Scientist: The target is the Gp6 protein from Bacillaceae, and the design is an 89-residue minibinder.

Target sequence: MEELLTELKSRLRITWDDENKELERIIKRGKSYFLKLTGKAFSFSLDEWETELLLERCRYVYNNAADEFELNFRDELQRLILTVALEKRKENGEQTDTGLAE

Starting binder: SDEFEEFAKETFYDIRDKIYESLGKLKKLLPDEEFNKKKKEYNILARRAKKYVKKDDFSEEEQKEFLDVLFDLILMLISFEDIVEEKQQ

Backbone model:
């Protein structure tokens, strides 16, 4: 949380602390959004590409533009969903799928 | 590929089941007119998705179209869940 909050404030050019609770709420809701979207609870380490999507969503939400986020990042969100889903299929079906010449 | 198509079809059924659960809650929380509108919106997207659910051998264009409608269904599910959470507070 603290690392994400610091990074979000830097991207928004916010130097004051009065909004920290609101920003933390936006981050928490963003984590929930991506859990609902993909079914995966990401760690959101700063070096992960899904963390860029989280921070951009937070920026759009802060600017009252959450619907524009989904329009502008439609392809990236779809790729994230697919990536997670393919990871889950490999984990669940790897033994049976690799044994068949399909 | 066959693995991709099977995954996409399984994803549709998972989303559908969750949307059905959310619609059941919305029926109790919304006026009938609003609920019926939400149900109709789902049925429209679901009919688009069902073209691909029963189809074998997707072209690249058909795969993209199926993923597009699955994405819209996921967004609809999130929207329905958000309404349920608001009404239950």
């Amino acid at each position: 949380m603290e690392e994400l909050l610091t990074e979000l404030k830097s991207r928004l050019r916010i130097t004051w602390d009065d909004e920290n609770k609101e920003l933390e709420r936006i981050i928490k809701r963003g984590k929930s959004y991506f859990l609902k979207l993909t079914g995966k609870a990401f760690s959101f380490s700063l070096d992960e590409w899904e963390t860029e999507l989280l921070l951009e969503r937070c920026r759009y939400v802060y600017n009252n533009a959450a619907d524009e986020f989904e329009l502008n990042f439609r392809d990236e969100l779809q790729r994230l969903i697919l990536t997670v889903a393919l990871e889950k299929r490999k984990e669940n079906g790897e033994q049976t799928d690799t044994g068949l010449a399909e | 590929s066959d693995e991709f198509e099977e995954f996409a079809k399984e994803t549709f059924y998972d989303i559908r089941d969750k949307i059905y659960e959310s619609l059941g809650k919305l029926k109790k929380l919304l006026p009938d007119e609003e609920f019926n509108k939400k149900k109709k919106e789902y049925n429209i997207l679901a009919r688009r998705a069902k073209k691909y659910v029963k189809k074998d051998d997707f072209s690249e264009e058909e795969q993209k179209e199926f993923l597009d409608v699955l994405f819209d269904l996921i967004l609809m599910l999130i929207s329905f869940e958000d309404i349920v959470e608001e009404k239950q507070q």

Where do they meet?

Colleague: On a helical surface of Gp6, where hydrophobic residues such as Leu37, Leu77, Ile81 and Leu82 lie among the charged Lys36, Glu70, Arg74 and Arg89. The binder's third helix covers most of it, and its first helix reaches the area around target Ala85 and Arg89. Every structure and binding outcome here is predicted rather than measured.

Scientist: For the first trial, assess whether E10D damages binding to the target.

Colleague: It doesn't; predicted binding is stable. Binder Glu10, on the first helix, forms a salt bridge with target Arg89. The shorter aspartate keeps the charge but has no lasting contact, which suggests the bridge contributes little. The parent sequence, meaning the best design so far, stays as it is.

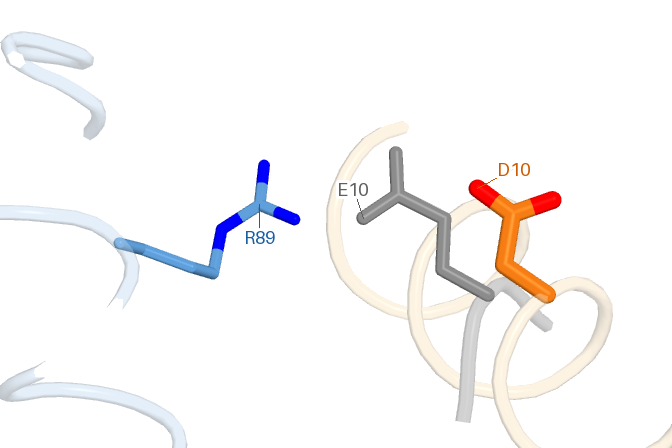
E10D beside target Arg89, with the old side chain gray, the new one orange and target residues blue. Throughout, dashed lines are the polar contacts of just the one model drawn; a bond that most other predictions lack is treated as absent in the text.

Scientist: True or false: L67M strengthens binding.

Colleague: True, predicted binding improves. On the binder's third helix, Leu67 rests against target Leu82, while methionine also reaches Gln78 and Ile81. Its longer, flexible chain probably follows this surface better. Although binder Phe7 loses contact with target Arg89, the swap enters the parent sequence.

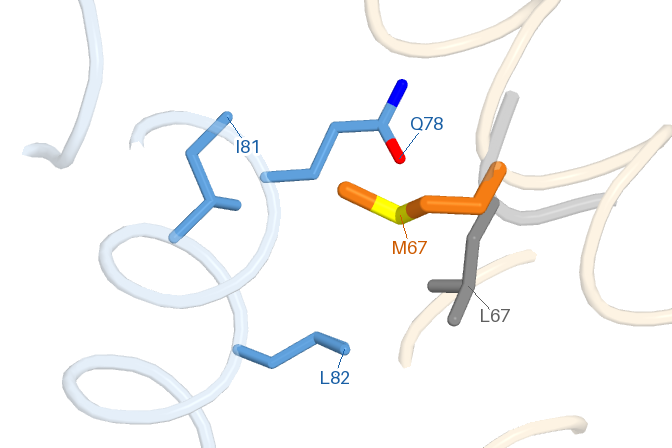
L67M with target Gln78, Ile81 and Leu82.

Scientist: Does K64A+F71W sacrifice binding strength?

Colleague: Yes, a great deal of predicted strength. In the parent's third helix, Lys64 grazes target Asp75, and Phe71 nestles among target Arg74, Leu77, Gln78 and Ile81. The variant cannot be placed reliably on the target. Tryptophan may be too bulky there, but this trial doesn't separate the swaps. Both are dropped.

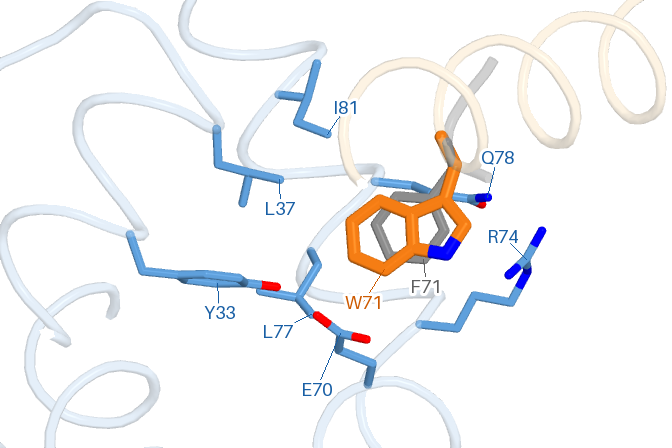
F71W with target residues including Arg74, Leu77, Gln78 and Ile81.

Scientist: In which direction does E10D push binding, now that the parent carries Met67?

Colleague: Nowhere; the prediction stays put. Shortening the binder's side chain again removes the salt bridge to target Arg89 at no evident cost. The parent keeps Glu10.

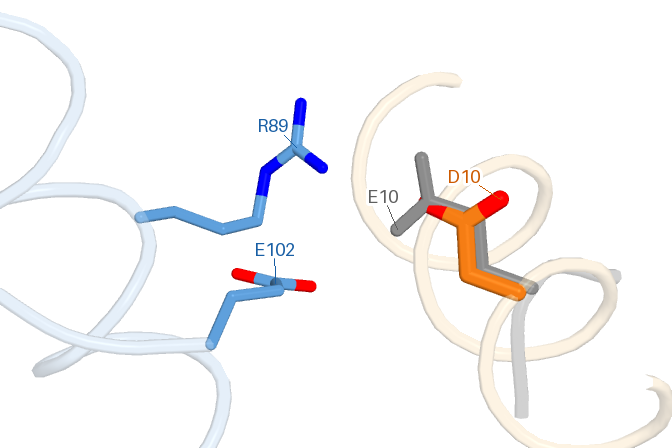
E10D with target Arg89 and Glu102.

Scientist: Assess whether Y13I+E81M damages binding.

Colleague: It doesn't; modelled binding improves. Binder position 13, on the first helix, has no persistent target contact with either residue. On the third helix, Glu81 only brushes target Lys36, whereas methionine settles against it, plausibly along the lysine's hydrocarbon stem. That is the visible change, though neither swap can take the credit alone. Both carry forward.

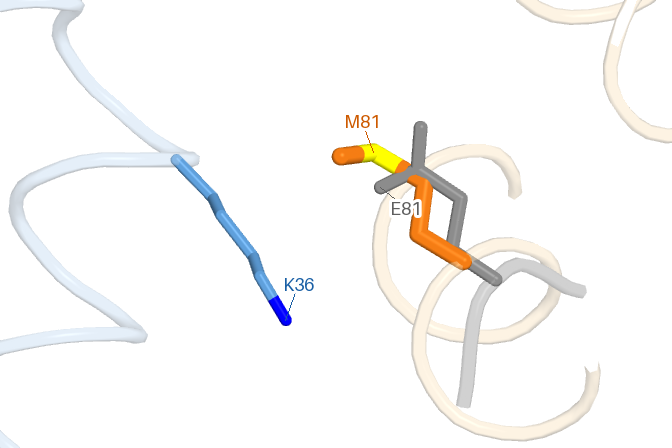
E81M beside target Lys36.

Scientist: True or false: E10W+E85W strengthens binding.

Colleague: False; predicted binding gets much weaker. The salt bridges from binder Glu10 to target Arg89 and from binder Glu85 to target Lys36 vanish, and neither tryptophan finds a stable partner. Binder Met67 also leaves target Leu82. Since E10D gives up the Arg89 bridge harmlessly, the lost Lys36 bridge or the added bulk seems the likelier cause. The pair is discarded.

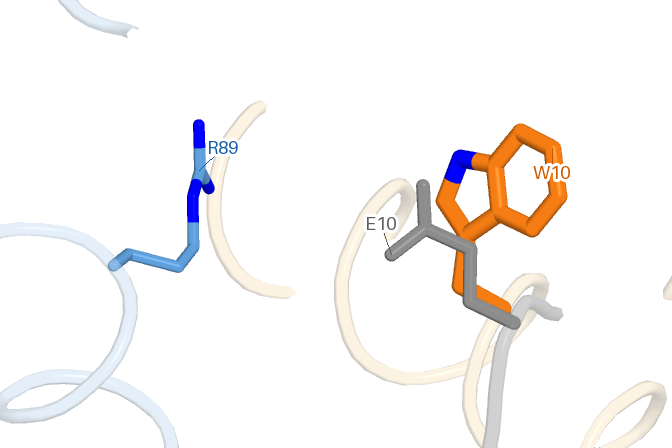
E10W beside target Arg89.

Scientist: Does F7L+T11H sacrifice binding strength?

Colleague: No, computed strength is preserved. On the binder's first helix, Phe7 lies against target Leu82 and Ala85, while leucine meets Ala85, Leu86 and Arg89. Binder Thr11 has no regular contact, and histidine only skims target Ile81. This looks like an even exchange of packing, and the parent sequence stands.

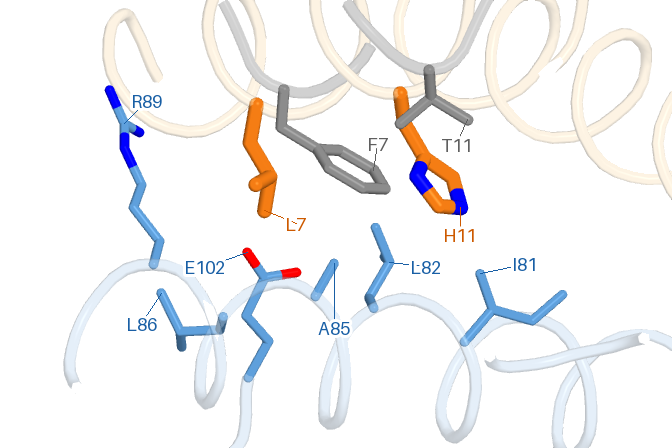
F7L+T11H with target residues including Ile81, Leu82, Ala85, Leu86 and Arg89.

Scientist: In which direction does F71Y push binding?

Colleague: Downward, in the prediction. Binder Tyr71 keeps the ring's contacts with target Arg74, Leu77, Gln78 and Ile81, and adds a hydrogen bond to the backbone of target Glu70. However, binder Met67 loses target Leu82. Accommodating the hydroxyl may disturb neighbouring packing in this parent, which retains Phe71.

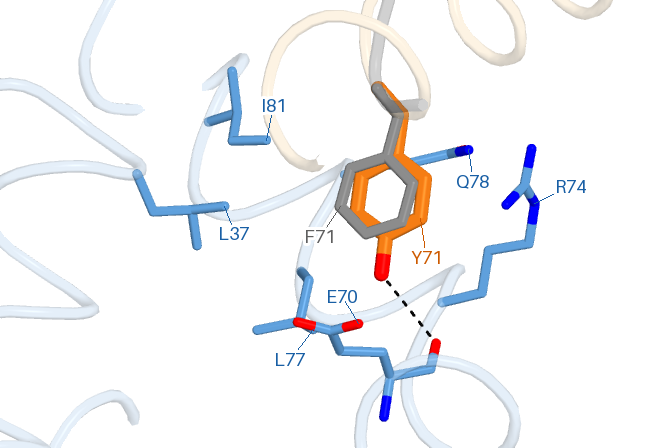
F71Y with target Leu37, Glu70, Arg74, Leu77, Gln78 and Ile81.

Scientist: Assess whether F4E damages binding.

Colleague: It does; predicted binding suffers. Phe4, early in the binder's first helix, has no sustained target contact in the parent. Glutamate reaches target Leu82, but binder Met67 loses both that leucine and target Gln78. A charged side chain is probably a poor substitute for methionine beside a hydrophobic residue. Phe4 stays.

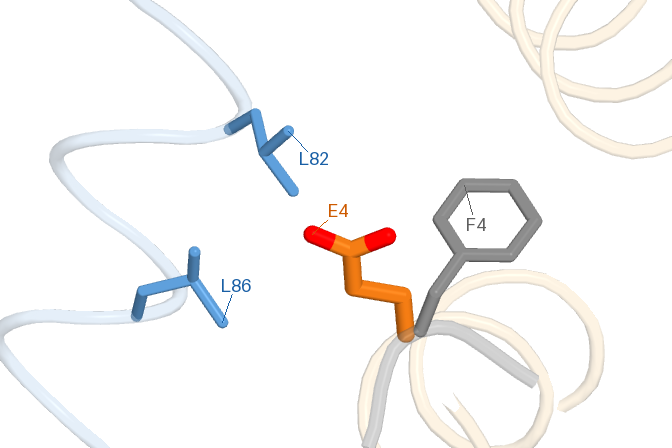
F4E with target Leu82 and Leu86.

Scientist: True or false: F7L+D72M strengthens binding.

Colleague: False; modelled binding is essentially unchanged. Binder Leu7 keeps phenylalanine's contacts with target Leu82 and Ala85 and adds Leu86 and Arg89. Meanwhile, target Arg74 loses its salt bridge with binder Asp72 and a backbone hydrogen bond with binder Asp68, and the new methionine finds no steady partner. Gains and losses may cancel. Neither swap is kept.

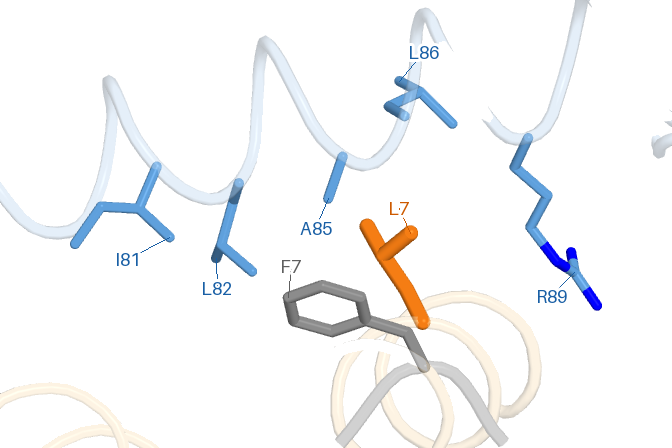
F7L with target Ile81, Leu82, Ala85, Leu86 and Arg89.

Scientist: Does L75V sacrifice binding strength?

Colleague: Yes, predicted strength falls. Leu75, on the binder's third helix, leans on target Glu70, and so does valine, so the contacts don't explain the loss. Valine is shorter and generally less favorable in a helix, and either property might matter. The parent keeps leucine.

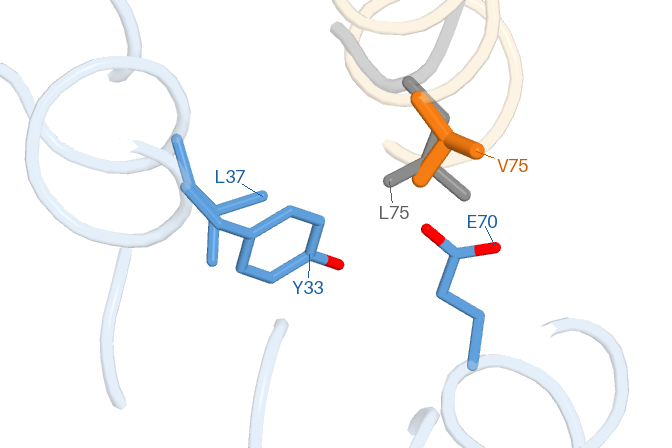
L75V with target Tyr33, Leu37 and Glu70.

Scientist: In which direction does K18R+M67K push binding?

Colleague: Downward, as modelled. Binder Met67 lies across target Gln78, Ile81 and Leu82, but lysine makes only a glancing contact with Gln78. On the binder's first helix, Arg18 gains a hydrogen bond to the backbone of target Lys36, where Lys18 has no lasting contact, and binder Phe7 picks up target Leu86. The lost hydrophobic packing probably outweighs those gains. The pair is dropped.

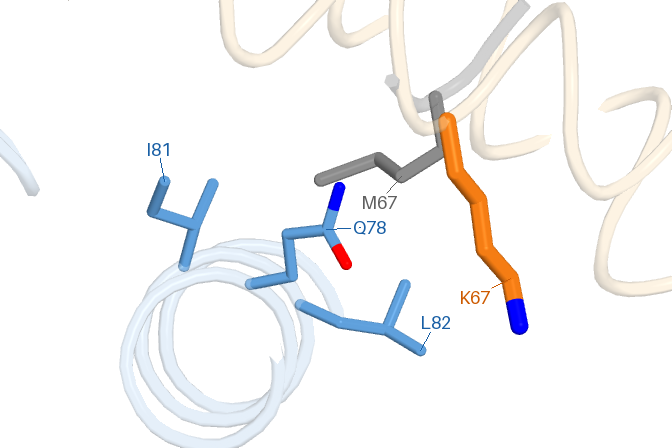
M67K with target Gln78, Ile81 and Leu82.

Scientist: Assess whether D14A+I74A damages binding.

Colleague: It does; predicted binding suffers badly. Ile74, on the binder's third helix, fits against target Leu37 and Ile81, which alanine scarcely reaches. Binder position 14 has no stable target contact before or after. A gap in the hydrophobic interface is the likely cause, though D14A could contribute. The parent is unchanged.

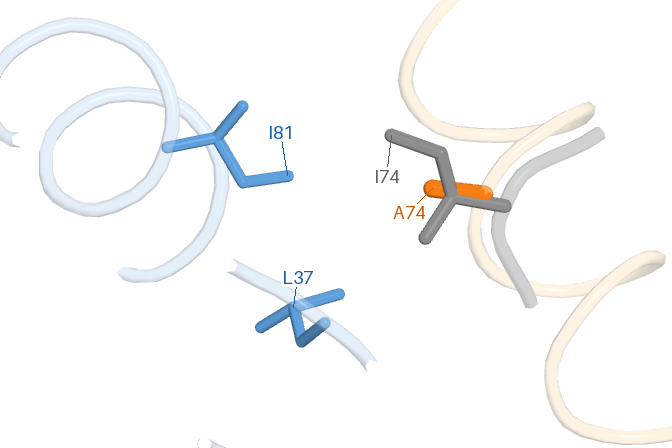
I74A with target Leu37 and Ile81.

Scientist: True or false: E10Y+F71H strengthens binding.

Colleague: False; computed binding gets far weaker. The swaps replace binder Glu10, the partner of target Arg89, and binder Phe71, which sits by target Leu77 and Ile81. No dependable bound arrangement emerges, so the new contacts are unknown. The smaller, more polar histidine may suit that patch poorly, but its effect isn't isolated. Neither swap is retained.

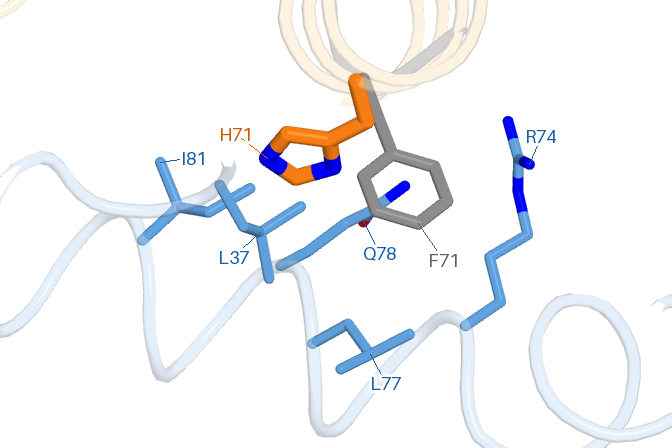
F71H laid onto the earlier design's pose, with target Leu37, Arg74, Leu77, Gln78 and Ile81.

Scientist: Does L75K sacrifice binding strength?

Colleague: Yes, predicted strength drops sharply. Binder Leu75 touches target Glu70, so a positive charge might seem a natural match, yet the variant's position on the target becomes uncertain. Taken with the valine trial, this suggests the spot needs leucine's shape as well as its nonpolar character. Leu75 remains.

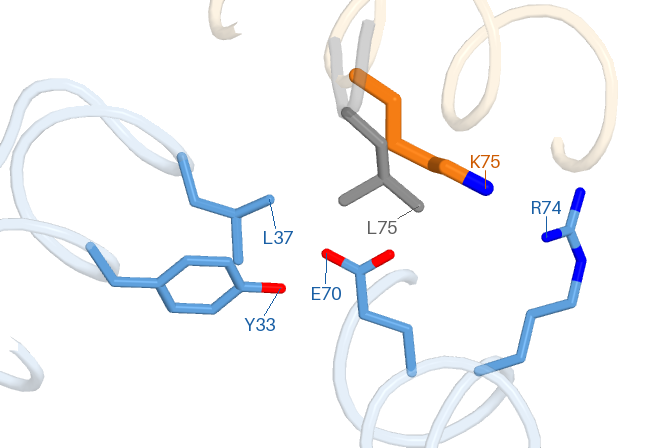
L75K with target Tyr33, Leu37, Glu70 and Arg74.

Scientist: In which direction does D14E push binding?

Colleague: Nowhere; expected binding stays about level. Neither aspartate nor the longer glutamate engages the target consistently from this spot on the binder's first helix, and the charge is the same. The parent keeps Asp14.

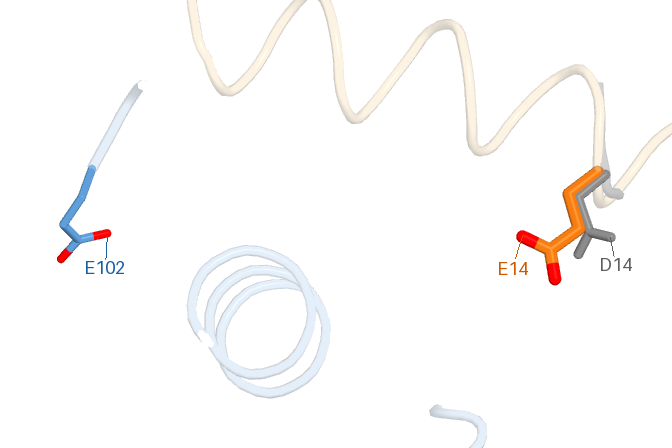
D14E with target Glu102.

Scientist: Assess whether F7A damages binding.

Colleague: It doesn't; predicted binding improves. Binder Phe7 contacts target Leu82 and Ala85, whereas alanine sits against Ala85 and Leu86. Binder Glu10 also gains packing against target Arg89. A small side chain may let the first helix settle more comfortably than phenylalanine or leucine does. F7A joins the parent sequence.

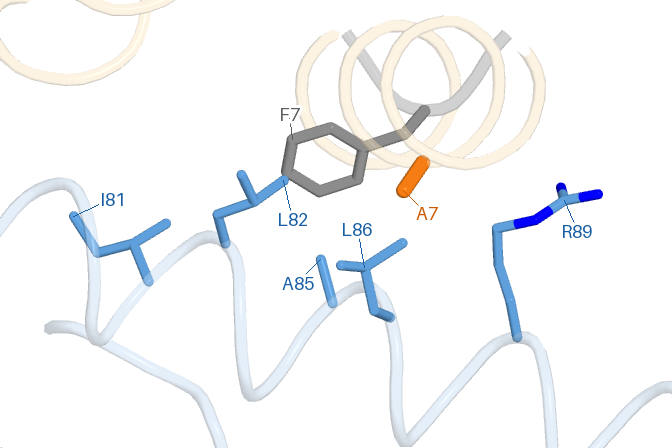
F7A with target Ile81, Leu82, Ala85, Leu86 and Arg89.

Scientist: True or false: F71N+I74Q strengthens binding.

Colleague: False; predicted binding gets much weaker. Binder Phe71 and Ile74 together cover target Leu37, Leu77 and Ile81, and with amides in their place there is no trustworthy model of the complex. Burying polar groups against those hydrocarbon side chains is probably costly, though each swap's share is unknown. Both are discarded.

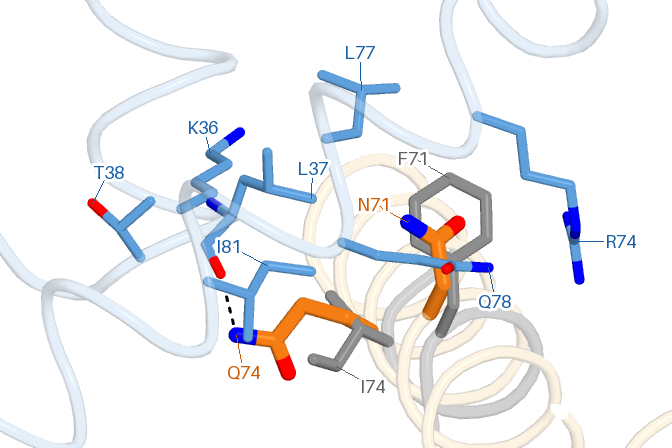
F71N+I74Q with target residues including Leu37, Arg74, Leu77, Gln78 and Ile81.

Scientist: Does F71Y+S79R sacrifice binding strength?

Colleague: No, predicted strength improves, and both swaps carry forward. Binder Tyr71 again keeps phenylalanine's contacts and adds the hydrogen bond to the backbone of target Glu70. Binder position 79, also on the third helix, has no persistent target contact as serine or arginine. F71Y alone fares worse in the earlier parent, so the difference may come from S79R, from the Ala7 now present, or from both. The contacts don't settle it.

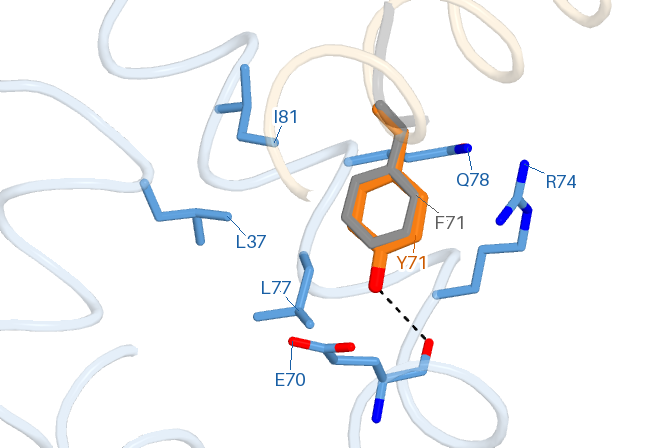
F71Y with target Leu37, Glu70, Arg74, Leu77, Gln78 and Ile81.

Scientist: Which design is best overall?

Colleague: The one carrying F7A+Y13I+L67M+F71Y+S79R+E81M. It is predicted to bind far better than the starting design, and its interface is modelled with confidence.

Final binder: SDEFEEAAKETFIDIRDKIYESLGKLKKLLPDEEFNKKKKEYNILARRAKKYVKKDDFSEEEQKEFMDVLYDLILMLIRFMDIVEEKQQ

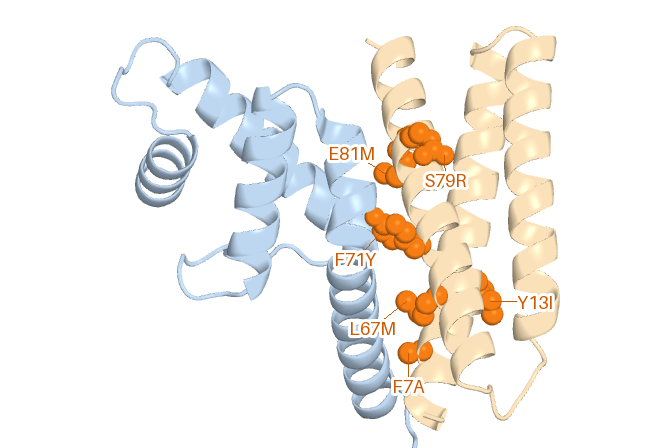
The whole final complex, with the target pale blue, the binder pale orange and side chains that differ from the start as orange spheres.

Scientist: What does this target want from a binder?

Colleague: The predictions favor a helix with a well-fitted hydrophobic face. Binder position 71 takes a six-membered aromatic ring against target Arg74, Leu77, Gln78 and Ile81: phenylalanine, or tyrosine in the company of binder Ala7 and Arg79. Around it, the binder does best with methionine at 67, isoleucine at 74 and leucine at 75. Binder Ile78, never varied, covers target Tyr33, Lys36 and Leu37, and binder Met81, favored together with Ile13, also meets that lysine. On the first helix, a small alanine at 7 suits target Ala85 and Leu86.

Acidic residues border this face in the model. Binder Asp68 and Asp72 pair with target Arg74, binder Asp82 and Glu85 with target Lys36, and binder Glu10 with target Arg89, although that last bridge appears dispensable.

The predictions disfavor valine or lysine at binder position 75 and glutamate at 4. They also disfavor the combinations containing tryptophan, histidine or asparagine at 71, alanine or glutamine at 74, lysine at 67, or tryptophans at 10 and 85. Above all, they favor keeping the target's hydrophobic patch covered by nonpolar side chains of a fitting size.